Substitutions in a minibinder against a RES family NAD+ phosphorylase

The target is a RES family NAD+ phosphorylase from Bacteroidota.

Target sequence: MEVYRITQEKYADDLSGNGARLFGGRWNSEDFFMIYSASSRSLALLEILAHAPAKILQEKTYLLITLKVPVTIAPLQIEVSKLPIGWDAPDIRLFTQKTGDKFLMEQNNLLLSVPSVIMPEEHNLLINPLHLKMKEVKIIHKRKIYFDKRISENI

Starting binder sequence: GIEEELKELLKKYKNNGESKKILELFKEVQETGDKETKKKILFSFFKMVRSVLKKMGNKKLYEKGIKILKKVLVKYSDLDLEEFFYFLF

Folding the sequences together gives this model.
């Protein structure tokens, strides 16, 4: 199975999950390691356009990273229908962080499939970098990605 | 500029001790020459702004605060601040 990340060139080979550790993310508390990836290239693009400043995206070199992940263990799936109302609020992360932290601590699955806040009908695939199967995760493709000024200026 | 936008946002927040600390952190990062020290000050600054925005509980003010934080990331784009993007989503 293939999953996708967009990162600055200097972090293209970093599969530690350390980027999410400093502040936490929507699905992990501070000091937990999590790799955030998208189920499609277009979703990965939407995710970074939603939160990164357009000027930084234009000034720095970003790569689209394709990861091959093992499918021997099914992803743990979180369905939007089972999430509490307001799970997607920008300032409310307690439930989603608790869910992700449990996934990371239990280590039953390599992958957590979560709804995208931007496109809830689609999913992001989060990777536990401390899972036994993490050694089977491989970078299979990298390419430079360009952010057209017309896209960033219109958002 | 950014300091004026921060002051305007923080006028709507009742705890002037936290507001004063946020403005002090922003001034301190501007006066510091060391990149690693700047990054540490910015870390504290972002956490405190997040705390204040959460306490204010207003969607429009939260969105204004996020826009200000994005301007700060642009201002200090010479620093390695990619981890700070996780704060914004």
């Amino acid at each position: 199975m293939e999953v996708y990340r967009i990162t600055q060139e200097k972090y293209a080979d970093d599969l530690s999950g350390n980027g999410a550790r400093l502040f936490g993310g929507r699905w992990n508390s501070e000091d937990f390691f999590m790799i955030y990836s998208a189920s499609s290239r277009s979703l990965a693009l939407l995710e970074i356009l939603a939160h990164a400043p357009a000027k930084i995206l234009q000034e720095k070199t970003y790569l689209l990273i394709t990861l091959k992940v093992p499918v021997t263990i099914a992803p743990l799936q979180i369905e939007v229908s089972k999430l509490p109302i307001g799970w997607d609020a920008p300032d409310i992360r307690l439930f989603t962080q608790k869910t992700g932290d449990k996934f990371l601590m239990e280590q039953n699955n390599l992958l957590l499939s979560v709804p995208s806040v931007i496109m809830p009908e689609e999913h992001n695939l989060l990777i536990n970098p401390l899972h036994l199967k993490m050694k089977e995760v491989k970078i299979i493709h990298k390419r430079k990605i360009y952010f057209d000024k017309r896209i960033s200026e219109n958002i | 500029g950014i300091e004026e936008e921060l002051k305007e946002l923080l006028k709507k927040y009742k705890n002037n001790g936290e507001s004063k600390k946020i403005l002090e952190l922003f001034k301190e990062v501007q006066e510091t020459g060391d990149k690693e020290t700047k990054k540490k000050i910015l870390f504290s600054f972002f956490k405190m702004v997040r705390s204040v925005l959460k306490k204010m509980g207003n969607k429009k003010l939260y969105e204004k605060g996020i826009k200000i934080l994005k301007k700060v990331l642009v201002k200090y784009s010479d620093l390695d601040l990619e981890e700070f993007f996780y704060f914004l989503f």

All structures and binding outcomes here are computational predictions, and none comes from an assay.

Trial 1. E82W, in binder helix 5, comes out behind the starting design in the prediction. Glu82 hydrogen-bonds to the backbone of target Gln8 and rests against Gln8 and Tyr11. Trp82 instead lies against target His51, Ala52, Pro53 and Ile56. Some contacts form elsewhere, but binder Leu73 loses target Pro53, and binder Ser77 loses target Ile56 and Lys60. The indole may be crowding an already occupied patch. The starting design remains the incumbent.

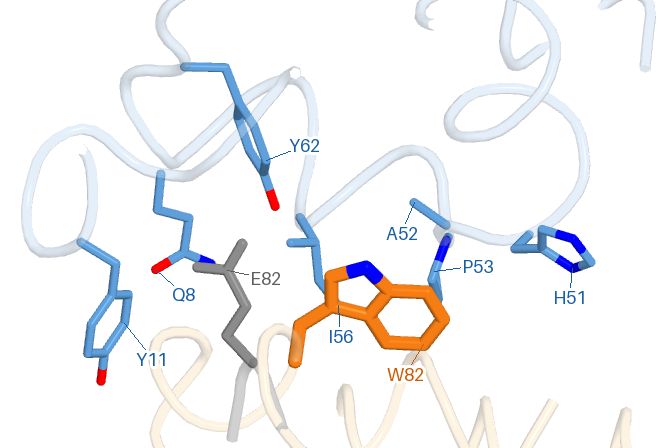
E82W near target Gln8, Tyr11, His51 and Pro53, with the old side chain in gray, the new one in orange and target residues in blue. Throughout, dashed lines are the polar contacts of just the one model drawn; the text counts only contacts that most of the models share.

Trial 2. F89L, at the binder's C-terminus, leaves the prediction about level and is not kept. Leu89, like Phe89, touches target His51 and makes a backbone hydrogen bond to target Arg93, and it adds another to target Arg26. An aromatic ring appears dispensable here.

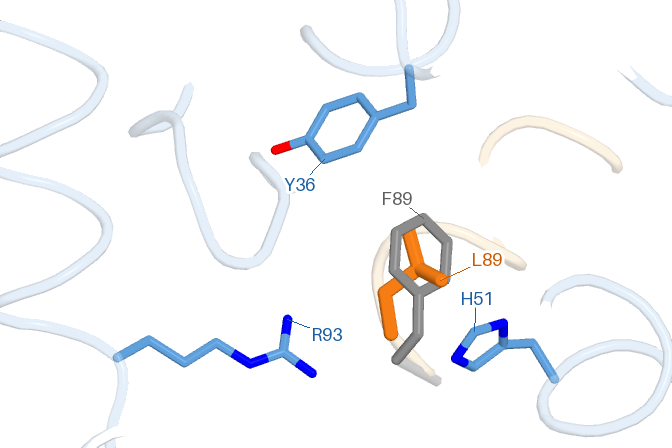
F89L with target Tyr36, His51 and Arg93.

Trial 3. The calculation has no real preference between S77Q and the incumbent. In the binder loop after helix 4, Gln77 keeps the serine's contact with target Ile56 and its backbone hydrogen bond to target Lys60. It adds a hydrogen bond to target Glu59, which may only repay the cost of ordering a longer side chain. Ser77 stays.

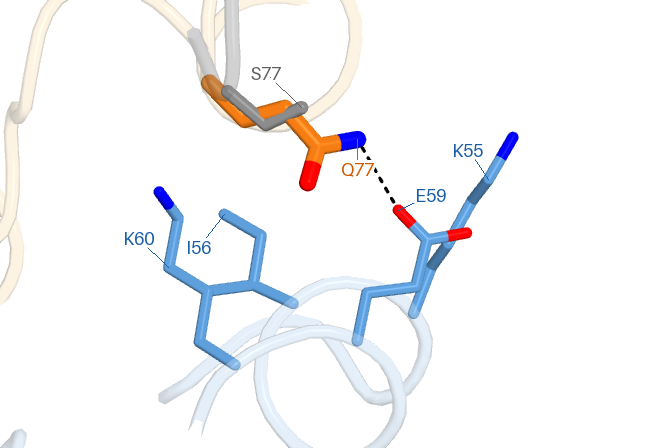
S77Q beside target Ile56, Glu59 and Lys60.

Trial 4. L73I, in binder helix 4, comes out roughly even. Ile73 retains the leucine's contact with target Pro53 and also reaches target Ile56, while binder Ser77 loses its contact with Ile56. Packing seems to be redistributed with little net gain, and the incumbent stands.

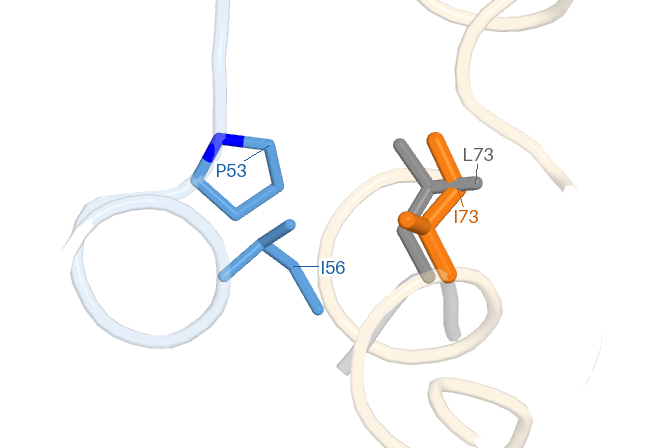
L73I next to target Pro53 and Ile56.

Trial 5. F43I, in binder helix 3, is favored by the calculation. Both Phe43 and Ile43 sit against target Leu22 and Phe23, so the contacts do not explain the gain. A smaller, branched side chain may fit more easily among the binder's aromatic rings around this hydrophobic patch. The variant becomes the incumbent.

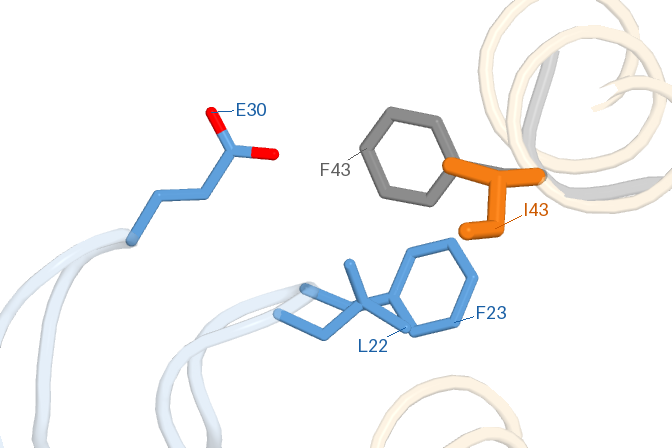
F43I with target Leu22, Phe23 and Glu30.

Trial 6. K59R and F89Q together come out ahead in the prediction. In binder helix 4, Lys59 has no consistent partner, whereas Arg59 reaches target Pro90. Gln89 preserves the contacts that the incumbent's Phe89 makes with target Tyr36, His51 and Arg93, and its amide adds a hydrogen bond to the backbone of target Arg26. Binder Glu82 also moves its hydrogen bond from target Gln8 to target Tyr62. Either substitution could account for the gain, and both are carried forward.

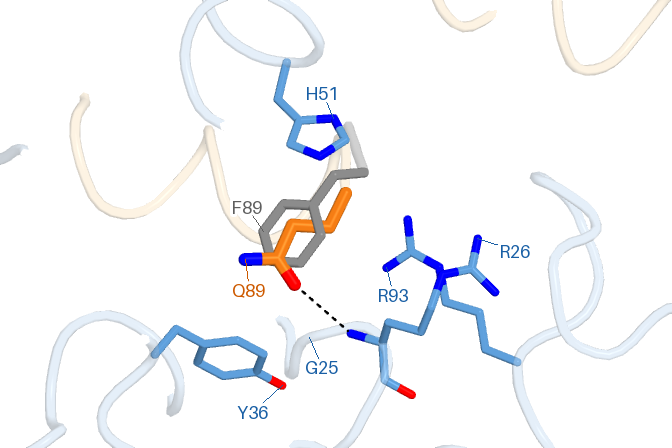
F89Q among target Arg26, Tyr36, His51 and Arg93.

Trial 7. The calculation disfavors S77E. In this incumbent, binder Ser77 hydrogen-bonds to target Glu59. Glu77 keeps the contacts with target Ile56 and Lys60 but trades that bond for a close approach of negative charges. Since the similarly sized, neutral glutamine is tolerated in trial 3, repulsion is the likely cause. Ser77 is retained.

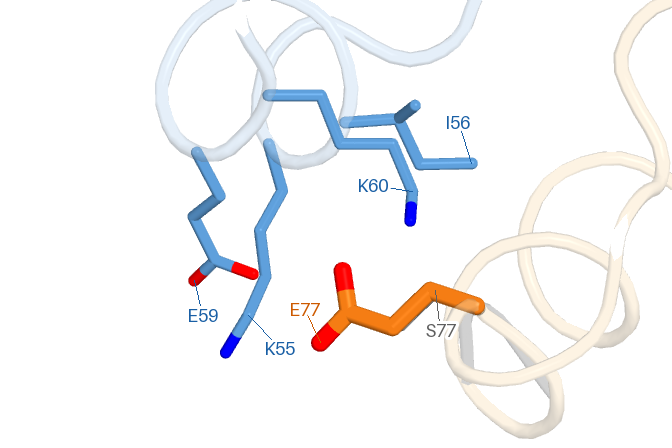
S77E beside target Ile56, Glu59 and Lys60.

Trial 8. With L73V and F85I, the design falls far behind in the prediction. Binder Leu73 rests on target Pro53, but the shorter Val73 only grazes target Ile56. In helix 5, Phe85 covers target Ala52, Pro53 and Ile56, while Ile85 gives up Ile56 for His51. Binder Ser77 loses Ile56 too, and binder Leu88 loses its backbone hydrogen bond to target His51. The smaller side chains probably leave this surface underpacked, though their shares cannot be separated. Neither is kept.

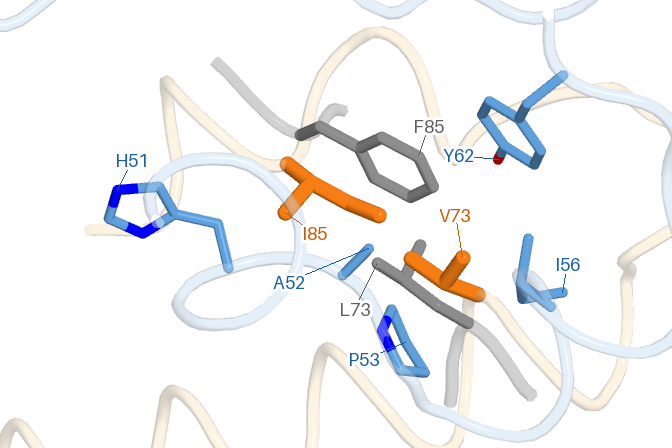
L73V and F85I with target His51, Ala52, Pro53 and Ile56.

Trial 9. Y86F, in binder helix 5, is disfavored by the calculation. Phe86 lies against target Gly19, Ala20 and Tyr36 just as Tyr86 does, while binder Glu82 shifts from target Tyr62 back to a bond with target Gln8. The hydroxyl seems to matter, although the contacts at position 86 do not show why. Tyr86 stays.

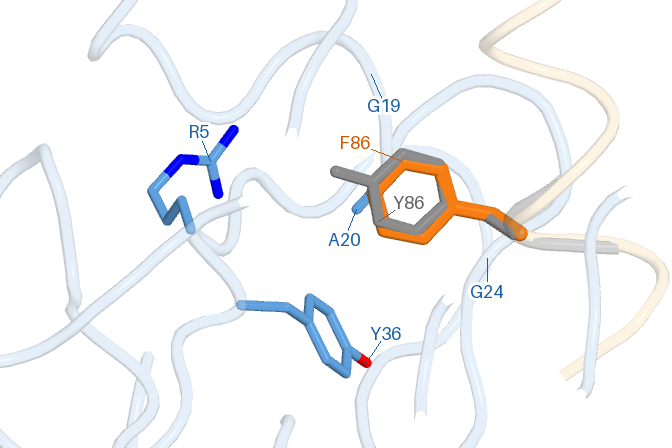
Y86F near target Arg5, Gly19, Ala20 and Tyr36.

Trial 10. R50Y with E83S comes out behind the incumbent. Arg50, in binder helix 3, hydrogen-bonds to the backbone of target Phe23 and forms a salt bridge with target Glu30, though it sits near the positive target Arg93. Tyr50 merely brushes Arg93. In helix 5, Glu83 touches target Gly19 and Leu22; Ser83 bonds to the Gly19 backbone and touches Leu22 and Phe23. Binder Asp80 and Glu82 leave target Tyr11 and pair with target Lys60. Losing the arginine's polar contacts may outweigh any relief of repulsion, but neither substitution is isolated. Both are dropped.

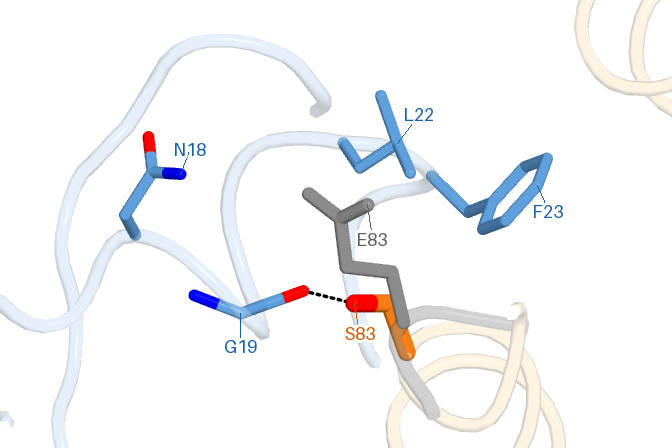
E83S with target Asn18, Gly19, Leu22 and Phe23.

Trial 11. E63L and L88F, made together, are favored by the calculation. In binder helix 4, Glu63 hardly reaches target Pro90, whereas Leu63 settles against it, a reasonable match for proline's nonpolar ring. In helix 5, Phe88 keeps the packing of Leu88 on target His51 without its backbone hydrogen bond. Hydrogen bonds also appear from binder Tyr62 to target Arg93, and from binder Lys70 and Glu82 to the backbones of target Ala50 and Gln8, respectively. The credit belongs to the pair, and both enter the incumbent.

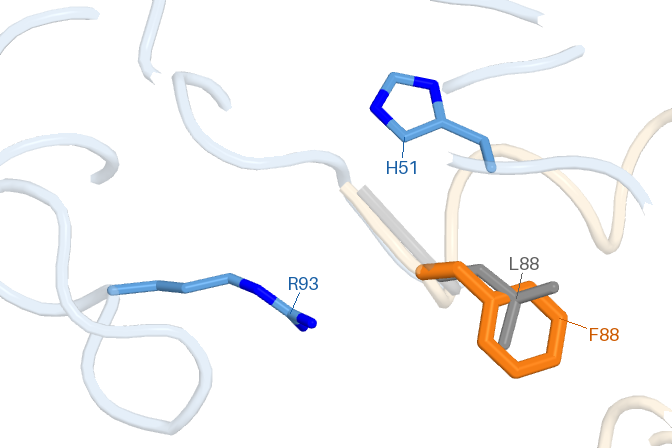
L88F beside target His51 and Arg93.

Trial 12. V74P makes little difference to the prediction. Pro74, in binder helix 4, meets target Pro53 and Lys55 as Val74 does. Binder Leu73 and Phe85 gain packing nearby, while binder Tyr62 loses its hydrogen bond to the backbone of target Pro90. Proline often disrupts helices, yet it appears tolerated here. The incumbent keeps Val74.

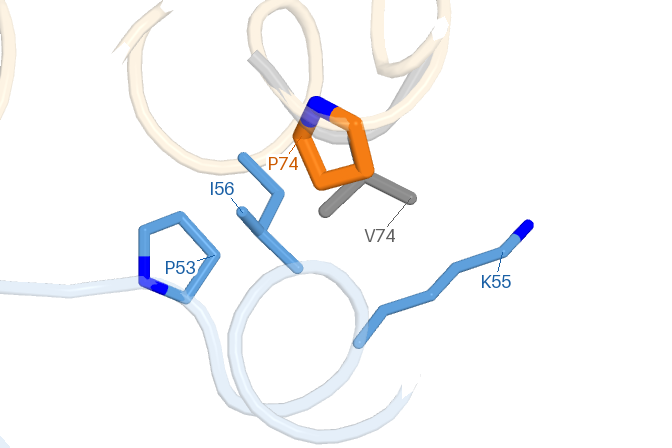
V74P with target Pro53, Lys55 and Ile56.

Trial 13. F84L and Y86K, both in binder helix 5, are strongly disfavored as a pair. Phe84 spans target Leu22 and Phe23, but Leu84 reaches only Phe23. Lys86 keeps target Tyr36 and loses the tyrosine's contacts with target Gly19 and Ala20. Binder Tyr62, Lys70 and Asp80 lose hydrogen bonds, and new salt bridges to target Lys60 do not appear to compensate. A flexible, charged chain is plausibly a poor replacement for a flat ring lying over such small residues. The incumbent is unchanged.

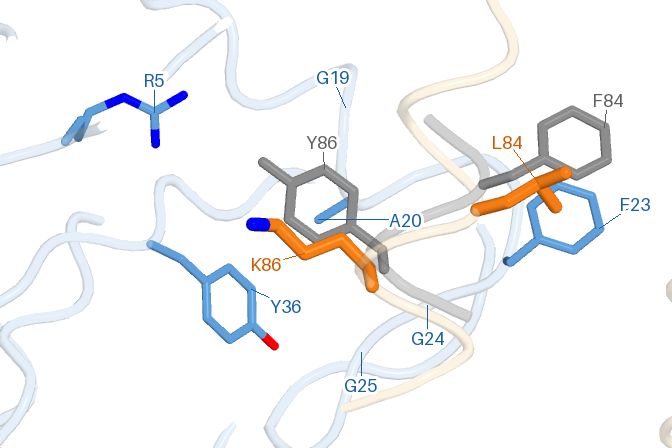
F84L and Y86K near target Gly19, Ala20, Phe23 and Tyr36.

Trial 14. The prediction puts E83N with Y86M behind the incumbent. Binder Asn83 holds target Gly19 but lacks the glutamate's contact with target Leu22. Binder Met86 holds target Ala20 and Tyr36 but lacks the tyrosine's contact with Gly19. Binder Ile43 also leaves Leu22, and binder Tyr62 loses its hydrogen bonds to target Pro90 and Arg93. Thinner coverage of the target's Gly19 to Leu22 stretch may be responsible, through either substitution or both. Neither is adopted.

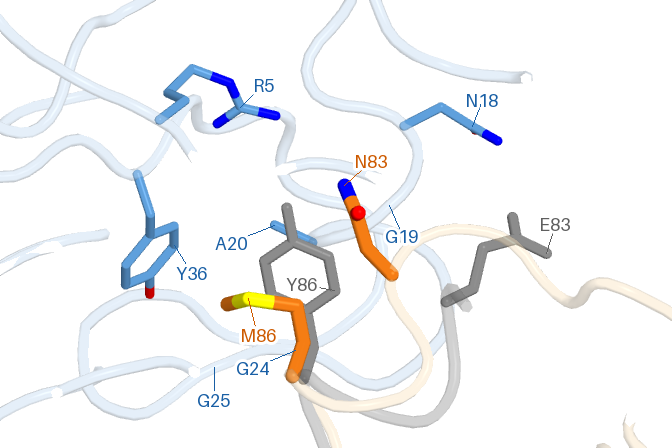
E83N and Y86M with target Asn18, Gly19, Ala20 and Tyr36.

Trial 15. F84L alone comes out behind in the prediction. Binder Leu84 again keeps target Phe23 and loses target Leu22, and the hydrogen bonds lost in trial 13 disappear here too. The phenyl ring's reach therefore seems useful. Because trial 13 starts from the same incumbent and falls further, Y86K probably adds a penalty of its own. Phe84 stays.

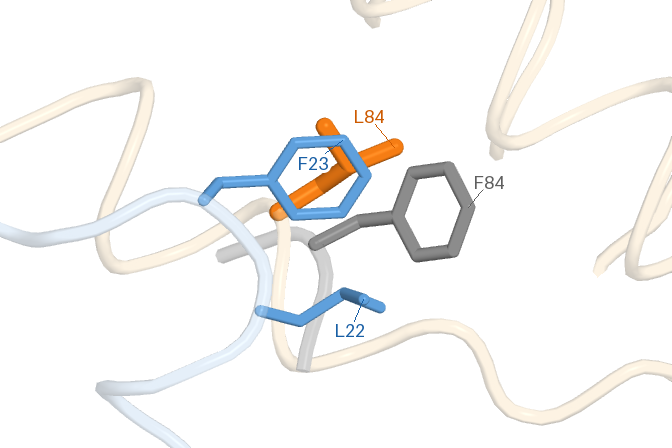
F84L next to target Leu22 and Phe23.

Trial 16. F46Y and K47R, in binder helix 3, come out far behind. In the incumbent, Phe46 and Lys47 both lean on target Phe23, and Lys47 also bonds to the backbone of target Leu22 and pairs with target Glu30. The variant cannot be placed reliably on the target, so there are no new contacts to interpret. This site may be sensitive even to conservative changes, but which substitution matters is unknown. Both are discarded.

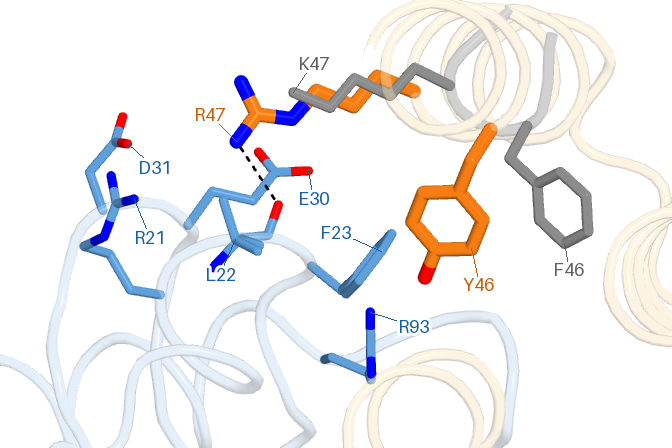
F46Y and K47R with target Leu22, Phe23 and Glu30.

Trial 17. The calculation disfavors E83T combined with Q89D. Binder Thr83 keeps the glutamate's contacts with target Gly19 and Leu22. Binder Asp89 touches target Arg26 and His51, but lacks the glutamine's packing on target Tyr36 and its hydrogen bonds to target Arg26 and Arg93. Binder Tyr62 also loses its bond to Arg93. Aspartate is shorter and its carboxylate cannot donate a hydrogen bond, which could explain the result, although E83T may contribute. The incumbent stands.

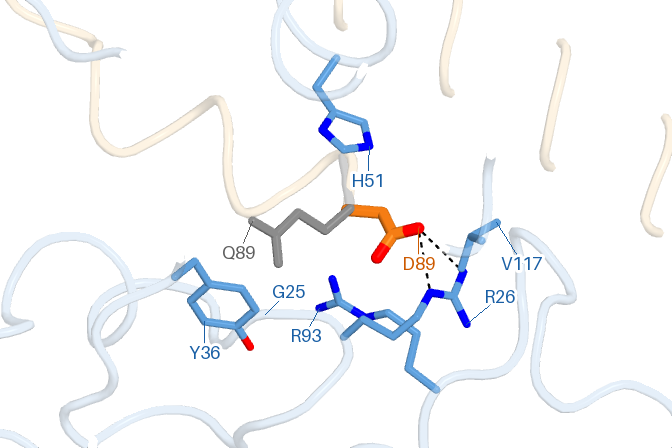
Q89D among target Arg26, Tyr36, His51 and Arg93.

Trial 18. K47H with F87W trails the incumbent in the prediction. Binder His47 stays on target Phe23, but makes a hydrogen bond in place of the lysine's salt bridge to target Glu30 and drops the bond to target Leu22. In helix 5, Trp87 keeps the backbone hydrogen bond of Phe87 to target Arg93 but leaves Phe23, as does binder Ile43. The pair seems to loosen the cluster around Phe23, and neither substitution is kept.

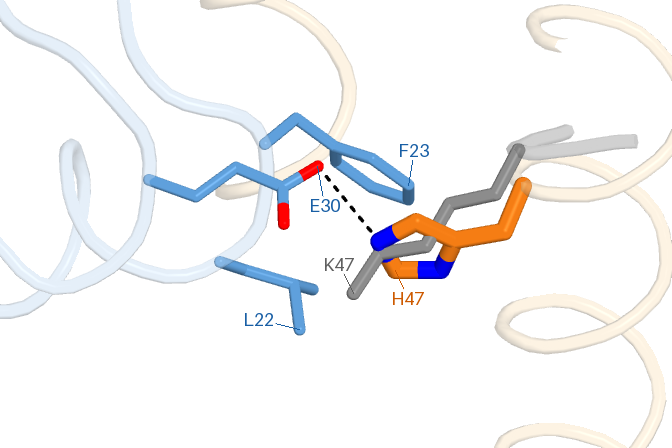
K47H beside target Leu22, Phe23 and Glu30.

The best design overall is the incumbent from trial 11, which carries F43I, K59R, E63L, L88F and F89Q. It comes out far ahead of the starting design in the prediction, and its interface is modelled with confidence.

Final binder sequence: GIEEELKELLKKYKNNGESKKILELFKEVQETGDKETKKKILISFFKMVRSVLKKMGNRKLYLKGIKILKKVLVKYSDLDLEEFFYFFQ

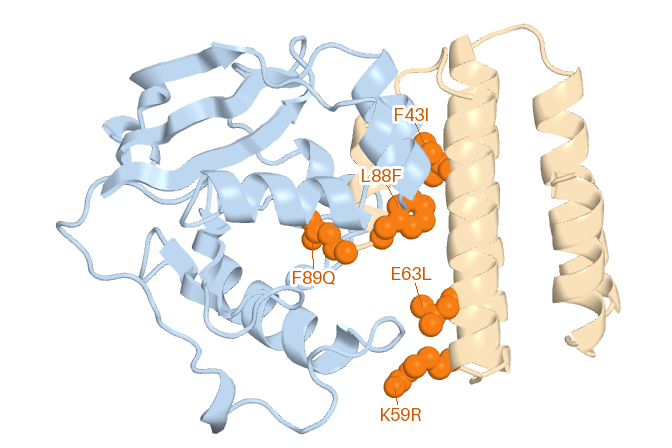
The final complex, with the target in pale blue, the binder in pale orange and the side chains that differ from the start as orange spheres.

Against this target, the predictions favor a close hydrophobic fit around target Leu22 and Phe23, supplied by binder Ile43, Phe46, Phe84 and Phe87. The preferred size depends on the position: isoleucine is favored over phenylalanine at 43, but phenylalanine over leucine at 84. At the edge of this cluster, binder Lys47 and Arg50 bond to the target backbone, and Lys47 pairs with target Glu30. Every variant altering binder position 46, 47, 50, 83 or 87 falls behind, though always with a second substitution present.

The predictions also favor tyrosine at binder position 86, over target Gly19, Ala20 and Tyr36, where even phenylalanine falls short. Binder Leu73 and Phe85 cover the target surface formed by Ala52, Pro53 and Ile56, and isoleucine is tolerated at 73. The favored pairs of substitutions put binder Arg59 and Leu63 on target Pro90, binder Phe88 on target His51, and the amide of binder Gln89 at the backbone of target Arg26. In the final model, Arg59 also forms a salt bridge with target Asp91.

The calculation argues against a negative charge at binder position 77 beside target Glu59, tryptophan at binder position 82, and shrinking binder positions 73 and 85 together. It also disfavors variants that strip the aromatic rings from binder positions 84 and 86, even when they gain salt bridges elsewhere.